# Designing a nanobody against a DUF1027 domain-containing protein

Target, a DUF1027 domain-containing protein from Bacillota: MIVSRYRYQVVKTHLVEFDEELFYQKLTEILEKYDVIVGDFSGGQLRLKGFYYNERKNVPLDLKCVTIPEYIAEYCAYGCPYYVVEKIVPKQHSEEWTTSKK

Starting nanobody, numbered sequentially rather than by an antibody scheme: QVQLVESGGGLVQAGGSLRLSCAASGFTFSKALMWWYRQAPGKEREWVAAIDTGTGDTWYADSVKGRFTISRDNAKNTVYLQMNSLKPEDTAVYYCNVAIVKNRIDAERYWGQGTQVTVSA

Folding the sequences together gives this model.
């Protein structure tokens, strides 16, 4: 899929730069439901896995962002290239929600 | 200083019970995800139970479902693991681990020193 309903912001990279074109080639509608996507190259090709924000209630433990290190340790060889990207969604306007410092 | 101190381990016969405690300090206890892990001799460390101290959600590995119960006491900053119907296969060093939530995505991870559980046939 060349065009997605969403844009993604890089949160972290490890041993690889974010290849946006390749990411959108692999992105699926099912993956777009998640808050965060990890892309790894453990098998030599890009694999994507979706995760939910840490504060989400009633989600599987292995899909919370806090467990990304376990996912990488289990499925990526030592030194495996990967990146973490966050889905950007339109915000409802509220100054109370955005008054945090940088 | 983040500190996790496990206690309650020991020797028990198969079919018996133990309760482990993980006393925590140095962070906001109600904004954490806490695990019990175990590592048997010659095996990789594996998680067995987890609790979100904020939401109260709990999770269990298939190997312990129905036998182990994770719980918390926010007033004492303590997480418990009640282990019932213990089997020799449960013999391991049990570790407490915390993920202290920094934001929606990030967390810092800390380990305790572990407590030995030995289940005799």
């Amino acid at each position: 899929m060349i065009v997605s309903r969403y844009r993604y912001q890089v949160v972290k990279t490890h041993l690889v730069e974010f290849d946006e074109e390749l990411f959108y080639q692999k992105l699926t509608e099912i993956l777009e439901k998640y808050d965060v996507i990890v892309g790894d190259f453990s098998g030599g090709q890009l694999r994507l896995k979706g995760f939910y924000y840490n504060e989400r209630k009633n989600v599987p433990l292995d899909l919370k962002c806090v467990t990304i290190p376990e996912y990488i340790a289990e499925y990526c060889a030592y030194g495996c290239p990967y990146y973490v990207v966050e889905k950007i969604v339109p915000k409802q306007h509220s100054e109370e929600w955005t008054t945090s410092k940088k | 200083q983040v500190q996790l101190v496990e206690s309650g381990g020991g020797l028990v016969q198969a079919g018996g019970s133990l309760r482990l405690s993980c006393a925590a300090s140095g962070f906001t206890f109600s904004k954490a995800l806490m695990w019990w892990y175990r590592q048997a001799p010659g095996k990789e460390r594996e998680w067995v139970a987890a609790i979100d101290t904020g939401t109260g959600d709990t999770w269990y590995a298939d190997s312990v479902k129905g036998r182990f119960t994770i719980s918390r006491d926010n007033a004492k900053n303590t997480v418990y693991l009640q282990m019932n119907s213990l089997k020799p296969e449960d013999t391991a060093v049990y570790y407490c681990n915390v993920a202290i939530v920094k934001n929606r995505i990030d967390a810092e991870r800390y380990w305790g020193q572990g407590t030995q559980v030995t289940v005799s046939a």

Every structure and effect on binding described here is computed, not measured.

## 1. I105K+A107Y

The starting nanobody is the incumbent, the best design so far. What does I105K+A107Y do in its CDR3?

The mutant ranks far lower and cannot be placed reliably on the target. In the incumbent, I105 nestles against target V36, Y53, C65 and E86, while A107 rests on target V66. A charge may suit that largely nonpolar patch poorly, or tyrosine may be too big for alanine's place.

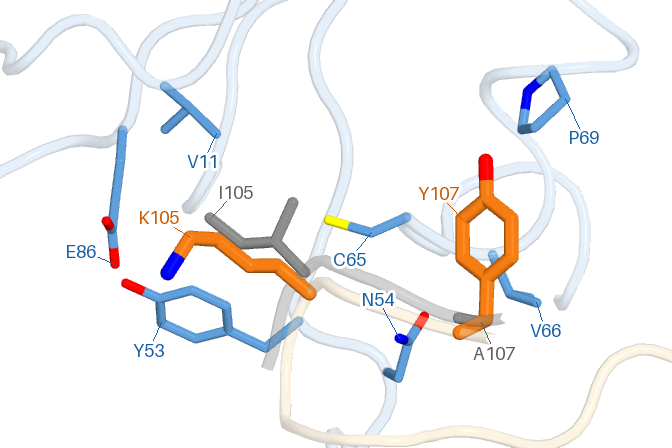
I105K+A107Y near target Y53, N54, C65 and V66, with old side chains gray, new ones orange and target residues blue. In every panel, a dashed line is a polar contact in that particular model; the text goes by what most predictions agree on, which may be fewer bonds.

## 2. D57Y+R104A

How does the binder fare with D57Y+R104A, in CDR2 and CDR3 respectively?

It is predicted to bind worse. Y57 trades a hydrogen bond to the target N58 backbone for packing against target K57 and N58. A104 keeps the backbone hydrogen bonds to target N54 but loses arginine's salt bridge to target E55. Either lost polar interaction could contribute.

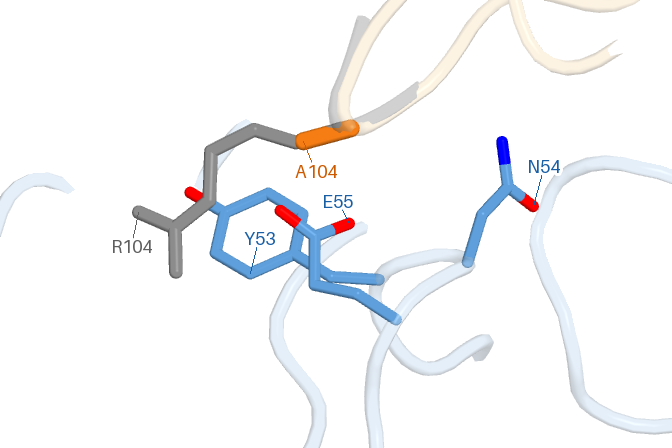
R104A beside target Y53, N54 and E55.

## 3. D106F+R109M

What follows from D106F+R109M, both in CDR3?

Predicted binding is greatly reduced, and no dependable binding arrangement emerges. Binder D106 only grazes target N54, whereas R109 forms a salt bridge with target E70 and a hydrogen bond to the target V66 backbone. Methionine can replace neither bond, but the new phenylalanine could also be responsible.

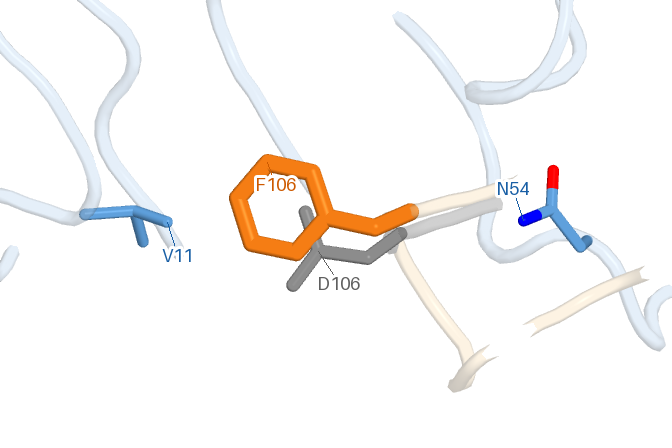
D106F with target V11 and N54.

## 4. L33I+R109I

What happens when L33I+R109I puts isoleucine into both CDR1 and CDR3?

The mutant ranks about level, and the incumbent stays. I33 keeps leucine's packing on target L61 and V66 and also reaches target K64. I109 has no lasting contact with the target. The bonds made by R109 therefore seem dispensable here, unless L33I offsets their loss.

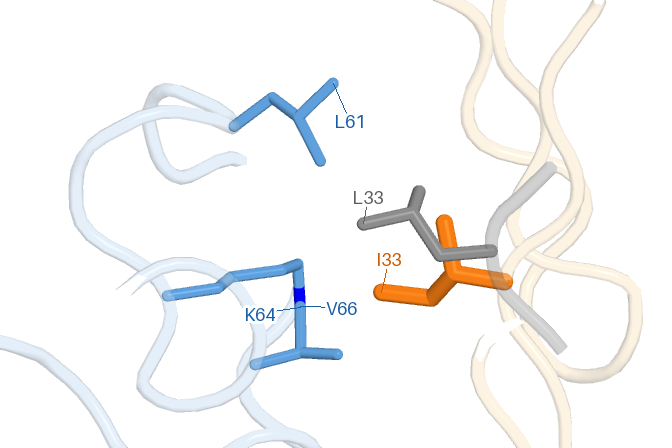
L33I among target L61, K64 and V66.

## 5. W35F+R104L

Where does W35F+R104L, in CDR1 and CDR3, leave the design?

Predicted binding is essentially unchanged, so neither change is kept. The smaller F35 holds on to target L61 but lets go of V66. L104 abandons arginine's bonds to target N54 and E55 and settles against target V11, V36, Y53, C65 and E86, much of the patch that binder I105 occupied. Binder Y37 also loses its hydrogen bond to target E70. The new hydrophobic packing may compensate for the lost bonds.

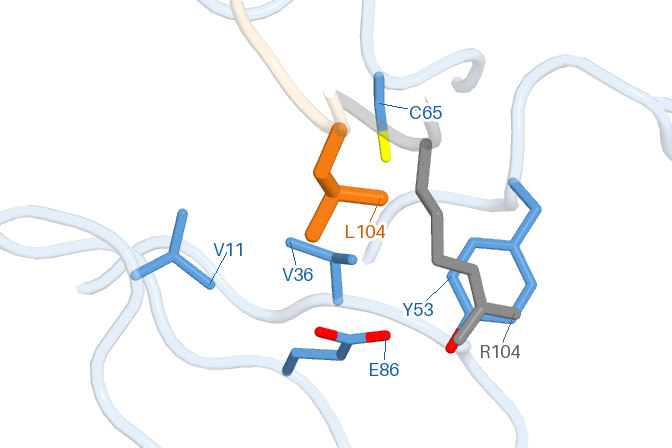
R104L with target V11, V36, Y53, C65 and E86, the old binder superimposed on the new pose.

## 6. I105T+R109Q

What is the effect of two neutral polar residues in CDR3, I105T+R109Q?

This mutant comes out far behind in the prediction, with its position on the target uncertain. Threonine is branched like isoleucine but offers less nonpolar surface to target V36, Y53 and C65. Glutamine cannot form a salt bridge with target E70. Since mutant 4 tolerates losing that bridge, I105T is the likelier cause, though it is not tested alone.

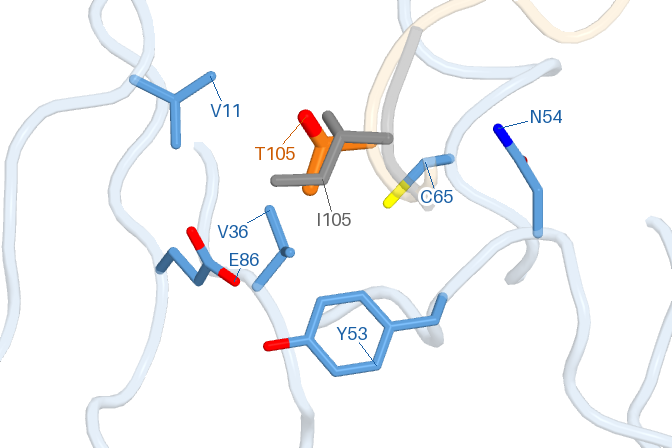
I105T near target V36, Y53, C65 and E86.

## 7. L33I+D57L

How does L33I+D57L, in CDR1 and CDR2, compare with the incumbent?

It is expected to enhance affinity and becomes the new incumbent. I33 lies against target L61 and V66, as leucine did. L57 gives up the hydrogen bond to the target N58 backbone and merely brushes target L61. Meanwhile, binder W59 moves from target L61 to T67 and E70, on a target helix. That repacking may matter more than the contacts of either new side chain.

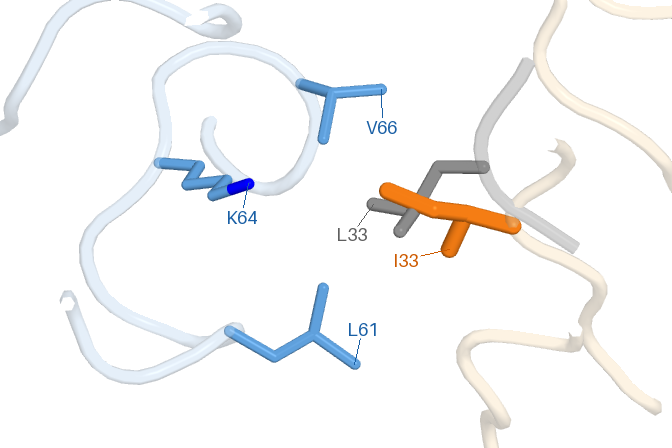
L33I next to target L61, K64 and V66.

## 8. R104G+D106T

What does R104G+D106T do on either side of binder I105?

The mutant ranks far lower, and the complex cannot be modelled with confidence. The incumbent's R104 leans on target Y53 and E55, and its backbone hydrogen-bonds to target N54. Glycine removes the side chain and may make that backbone too flexible. Threonine at 106, which previously had little contact, might also disturb the loop.

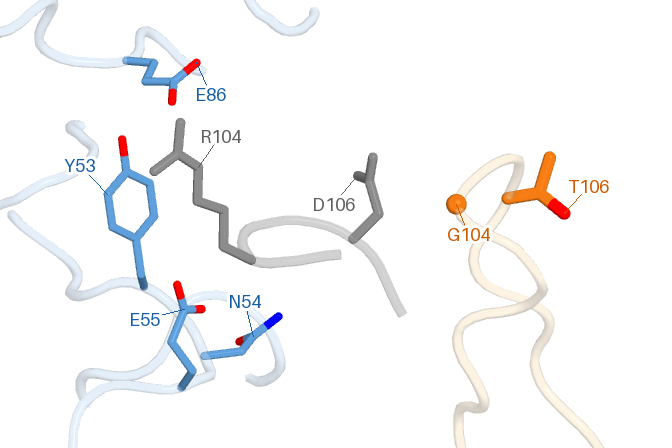
R104G+D106T near target Y53, N54, E55 and E86, the mutant overlaid on the earlier design's pose.

## 9. D52Y+D106G

What comes of replacing aspartates in CDR2 and CDR3 with D52Y+D106G?

Predicted binding is reduced. In this incumbent, D52 only skims target L61, and Y52 finds no stable contact. G106 stays at the fringe of target N54, as aspartate did. Binder W59 loses its packing on target E70, which could reflect the larger tyrosine unsettling CDR2, although a looser CDR3 is also possible.

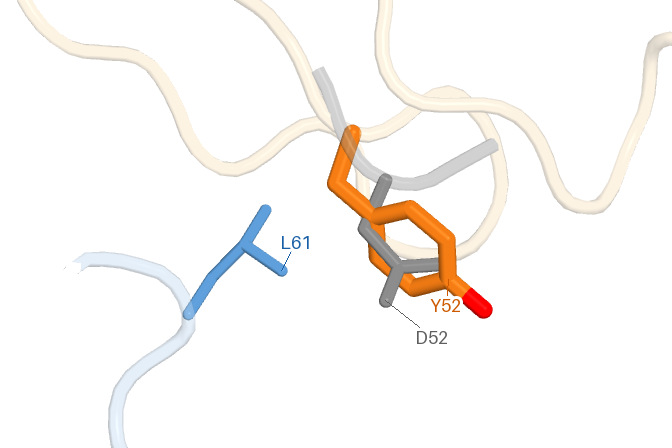
D52Y near target L61.

## 10. R104K+R109K

How does CDR3 respond to R104K+R109K, which preserves both positive charges?

The mutant is predicted to bind far worse and has no trustworthy placement. Lysine lacks arginine's flat guanidinium group, which might matter beside target Y53 or E70. Yet mutants with leucine at 104 or isoleucine at 109 rank level, so the contacts do not explain so large a drop. Keeping the charge is no guarantee.

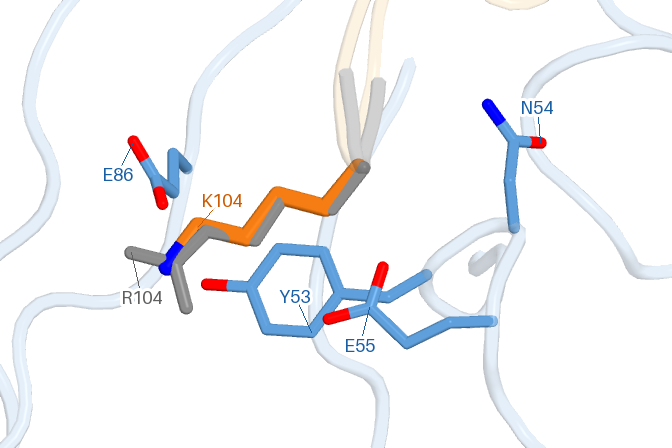
R104K with target Y53, N54, E55 and E86.

## 11. L57D+V101P

What results from L57D+V101P, which restores aspartate in CDR2 and puts proline into CDR3?

The mutant comes out ahead in the prediction and takes over as incumbent. P101 rests on target N54 as valine did, and D57 only lightly touches target V59 and L61. Binder D106 gains a backbone hydrogen bond to target N54, and binder D52 packs on target L61 and recovers its original salt bridge to K64. Binder W35 loses a hydrogen bond to target E70. Proline may stiffen CDR3 in a useful shape, but the reversion could share the credit.

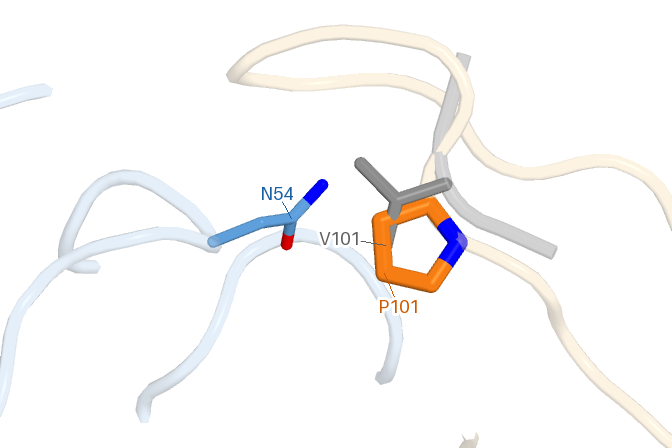
V101P beside target N54.

## 12. W35Y+E108D

How does W35Y+E108D, in CDR1 and CDR3, affect the design?

Predicted binding is improved, and both changes pass into the new incumbent. W35 lay against target T67 and E70. Y35 still packs on target E70 and also hydrogen-bonds to it, a natural pairing of hydroxyl and carboxylate. Neither glutamate nor aspartate at 108 keeps steady contact with the target. The tyrosine is thus the more visible explanation, though an indirect effect of E108D remains possible.

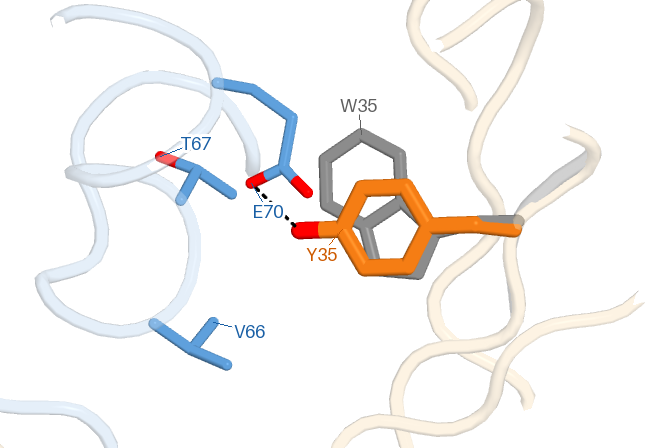
W35Y near target V66, T67 and E70.

## 13. I51V+A99W

What happens with I51V+A99W, a smaller side chain in CDR2 and a larger one in CDR3?

This is expected to reduce affinity sharply. V51 loses isoleucine's faint contact with target L61. Where A99 just reached target V66, W99 presses on V66 and P69, and the binder shifts. Binder Y35 and framework W47 leave target E70 for L61, breaking the Y35 hydrogen bond. The large ring probably pushes the binder out of its earlier fit.

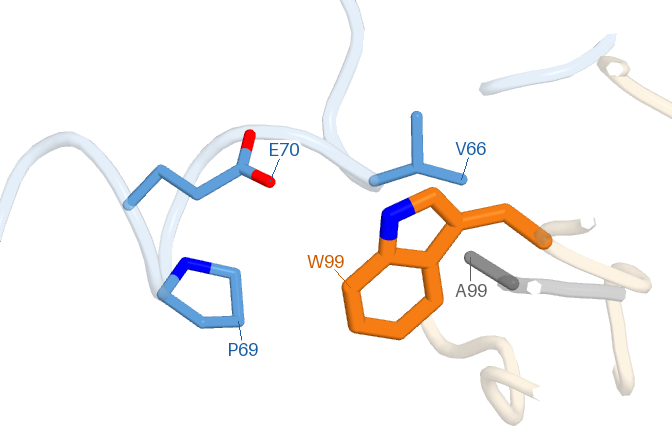
A99W with target V66, P69 and E70.

## 14. A50I+A99V

What if alanines in CDR2 and CDR3 become branched residues, as in A50I+A99V?

The mutant ranks much lower. I50 and V99 pack on target L61 and V66 respectively, which the alanines hardly reached. However, binder D52 loses its packing on target L61, and binder W59 comes away from target T67 and E70. The added bulk may act as a wedge, costing more than it contributes.

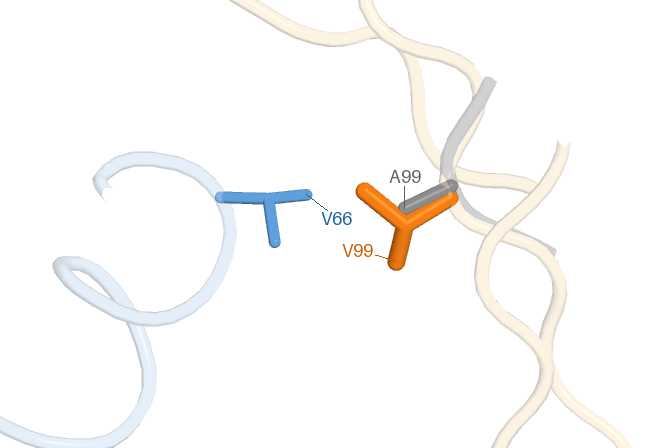
A99V beside target V66.

## 15. I33V+W59Y

What is the effect of trimming side chains in CDR1 and CDR2 with I33V+W59Y?

There is no real difference in predicted binding, and the incumbent remains. V33 still covers target L61 and V66. Y59 keeps tryptophan's contact with target D62 but not those with T67 and E70. Both positions seem to tolerate a smaller residue of similar character, so lost W59 packing alone is unlikely to explain mutants 9 and 14.

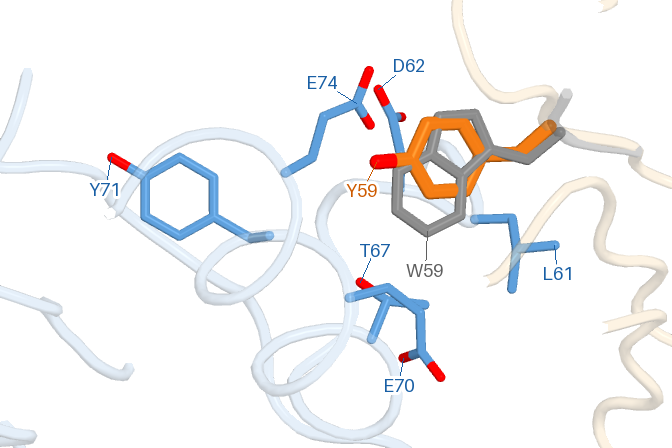
W59Y near target D62, T67 and E70.

## 16. I33Q+D52P

How does the design respond to I33Q+D52P, in CDR1 and CDR2?

It falls far behind in the prediction. Q33 hydrogen-bonds to target T67 instead of packing on target L61 and V66. P52 loses aspartate's contact with target L61 and its salt bridge to K64, and binder Y35 no longer hydrogen-bonds to target E70. The new bond and some packing gained elsewhere appear to be poor compensation, and proline may also distort CDR2.

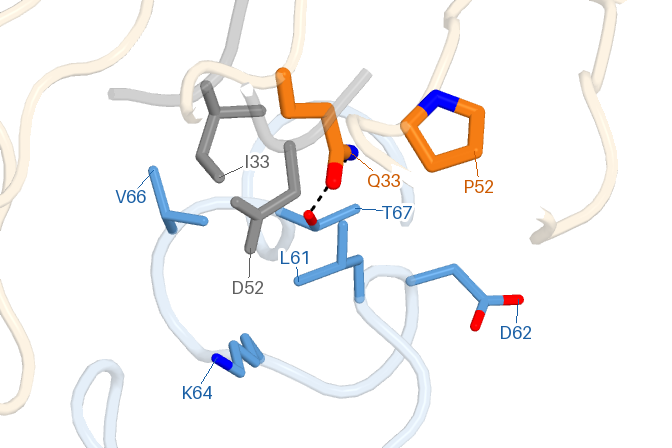
I33Q+D52P among target L61, D62, K64, V66 and T67.

## 17. T58M+A107M

What do methionines in CDR2 and CDR3, T58M+A107M, bring?

The mutant is predicted to bind much worse. M58 loses threonine's marginal contact with target L61, while M107 packs on target V66, which the incumbent's alanine only grazes. These contacts do not account for the drop. Mutant 1 also enlarges position 107 and ranks far lower, which hints that space there is limited.

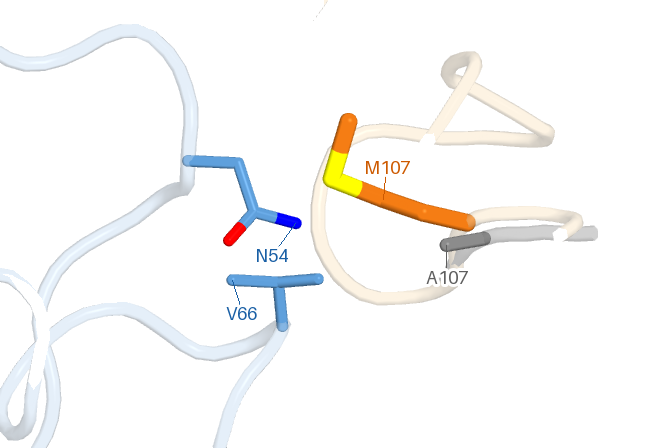
A107M near target N54 and V66.

## 18. D57E+I105Y

What follows from D57E+I105Y, in CDR2 and CDR3?

Predicted binding is strongly reduced. The longer E57 hydrogen-bonds to the target N58 backbone, but binder D52 loses its salt bridge to target K64. Y105 packs on target V11, V36 and E86, giving up isoleucine's contacts with target Y53 and C65 and the backbone hydrogen bond to N54. The ring probably fits this patch poorly, although D57E may add to the loss.

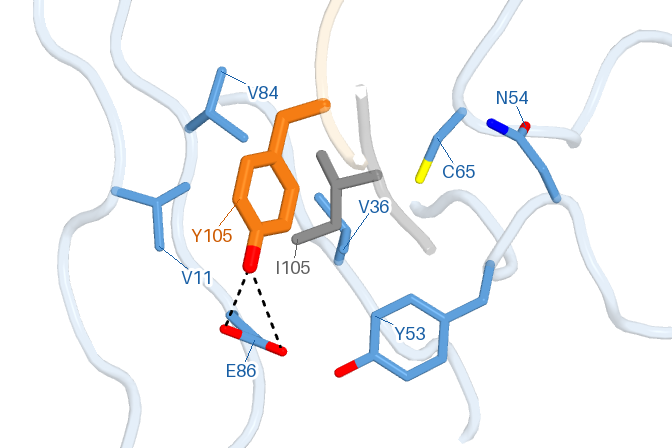
I105Y among target V11, V36, Y53, N54, C65 and E86.

## The best design and what the target favors

Mutant 12 is the best design overall. It carries L33I+W35Y+V101P+E108D, has a confidently modelled interface and is predicted to bind far better than the starting nanobody.

Its sequence is: QVQLVESGGGLVQAGGSLRLSCAASGFTFSKAIMYWYRQAPGKEREWVAAIDTGTGDTWYADSVKGRFTISRDNAKNTVYLQMNSLKPEDTAVYYCNVAIPKNRIDADRYWGQGTQVTVSA

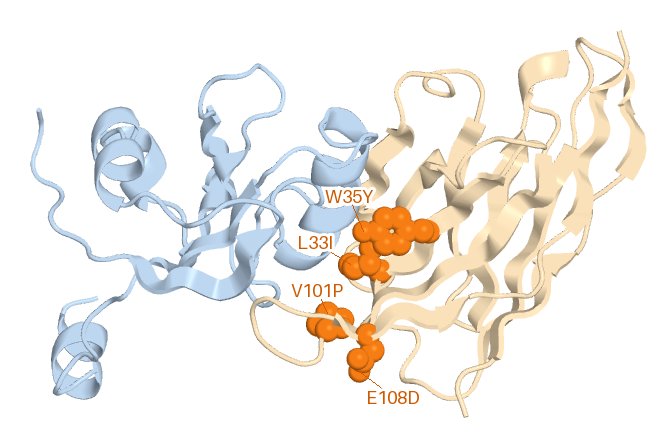
The whole final complex, with the target pale blue, the binder pale orange and side chains that differ from the start as orange spheres.

The predictions favor a CDR3 whose backbone, from N103 to D106, hydrogen-bonds to target N54, with proline at 101 possibly steadying it. Isoleucine at 105 suits the patch around target V36, Y53 and C65, and every mutant replacing it ranks far lower. Binder R104 and R109 pair with target E55 and E70, although each can give way to a branched hydrophobic residue in at least one combination.

Elsewhere, the predictions favor an aliphatic residue at binder position 33 against target L61 and V66, and aspartate at 52 opposite target K64. Target E70 is well matched by hydrogen bonds from binder Y35 and Y37, with W47 and W59 packed alongside. Position 59 also accepts tyrosine. One possible weakness remains where binder D62 lies near the like-charged target E74.

Because the changes come in pairs, the cautions are inferences. The predictions disfavor extra bulk at binder alanines 50, 99 and 107, polar or aromatic residues at 105, glutamine at 33 together with proline at 52, and swapping both arginines at 104 and 109 for lysine.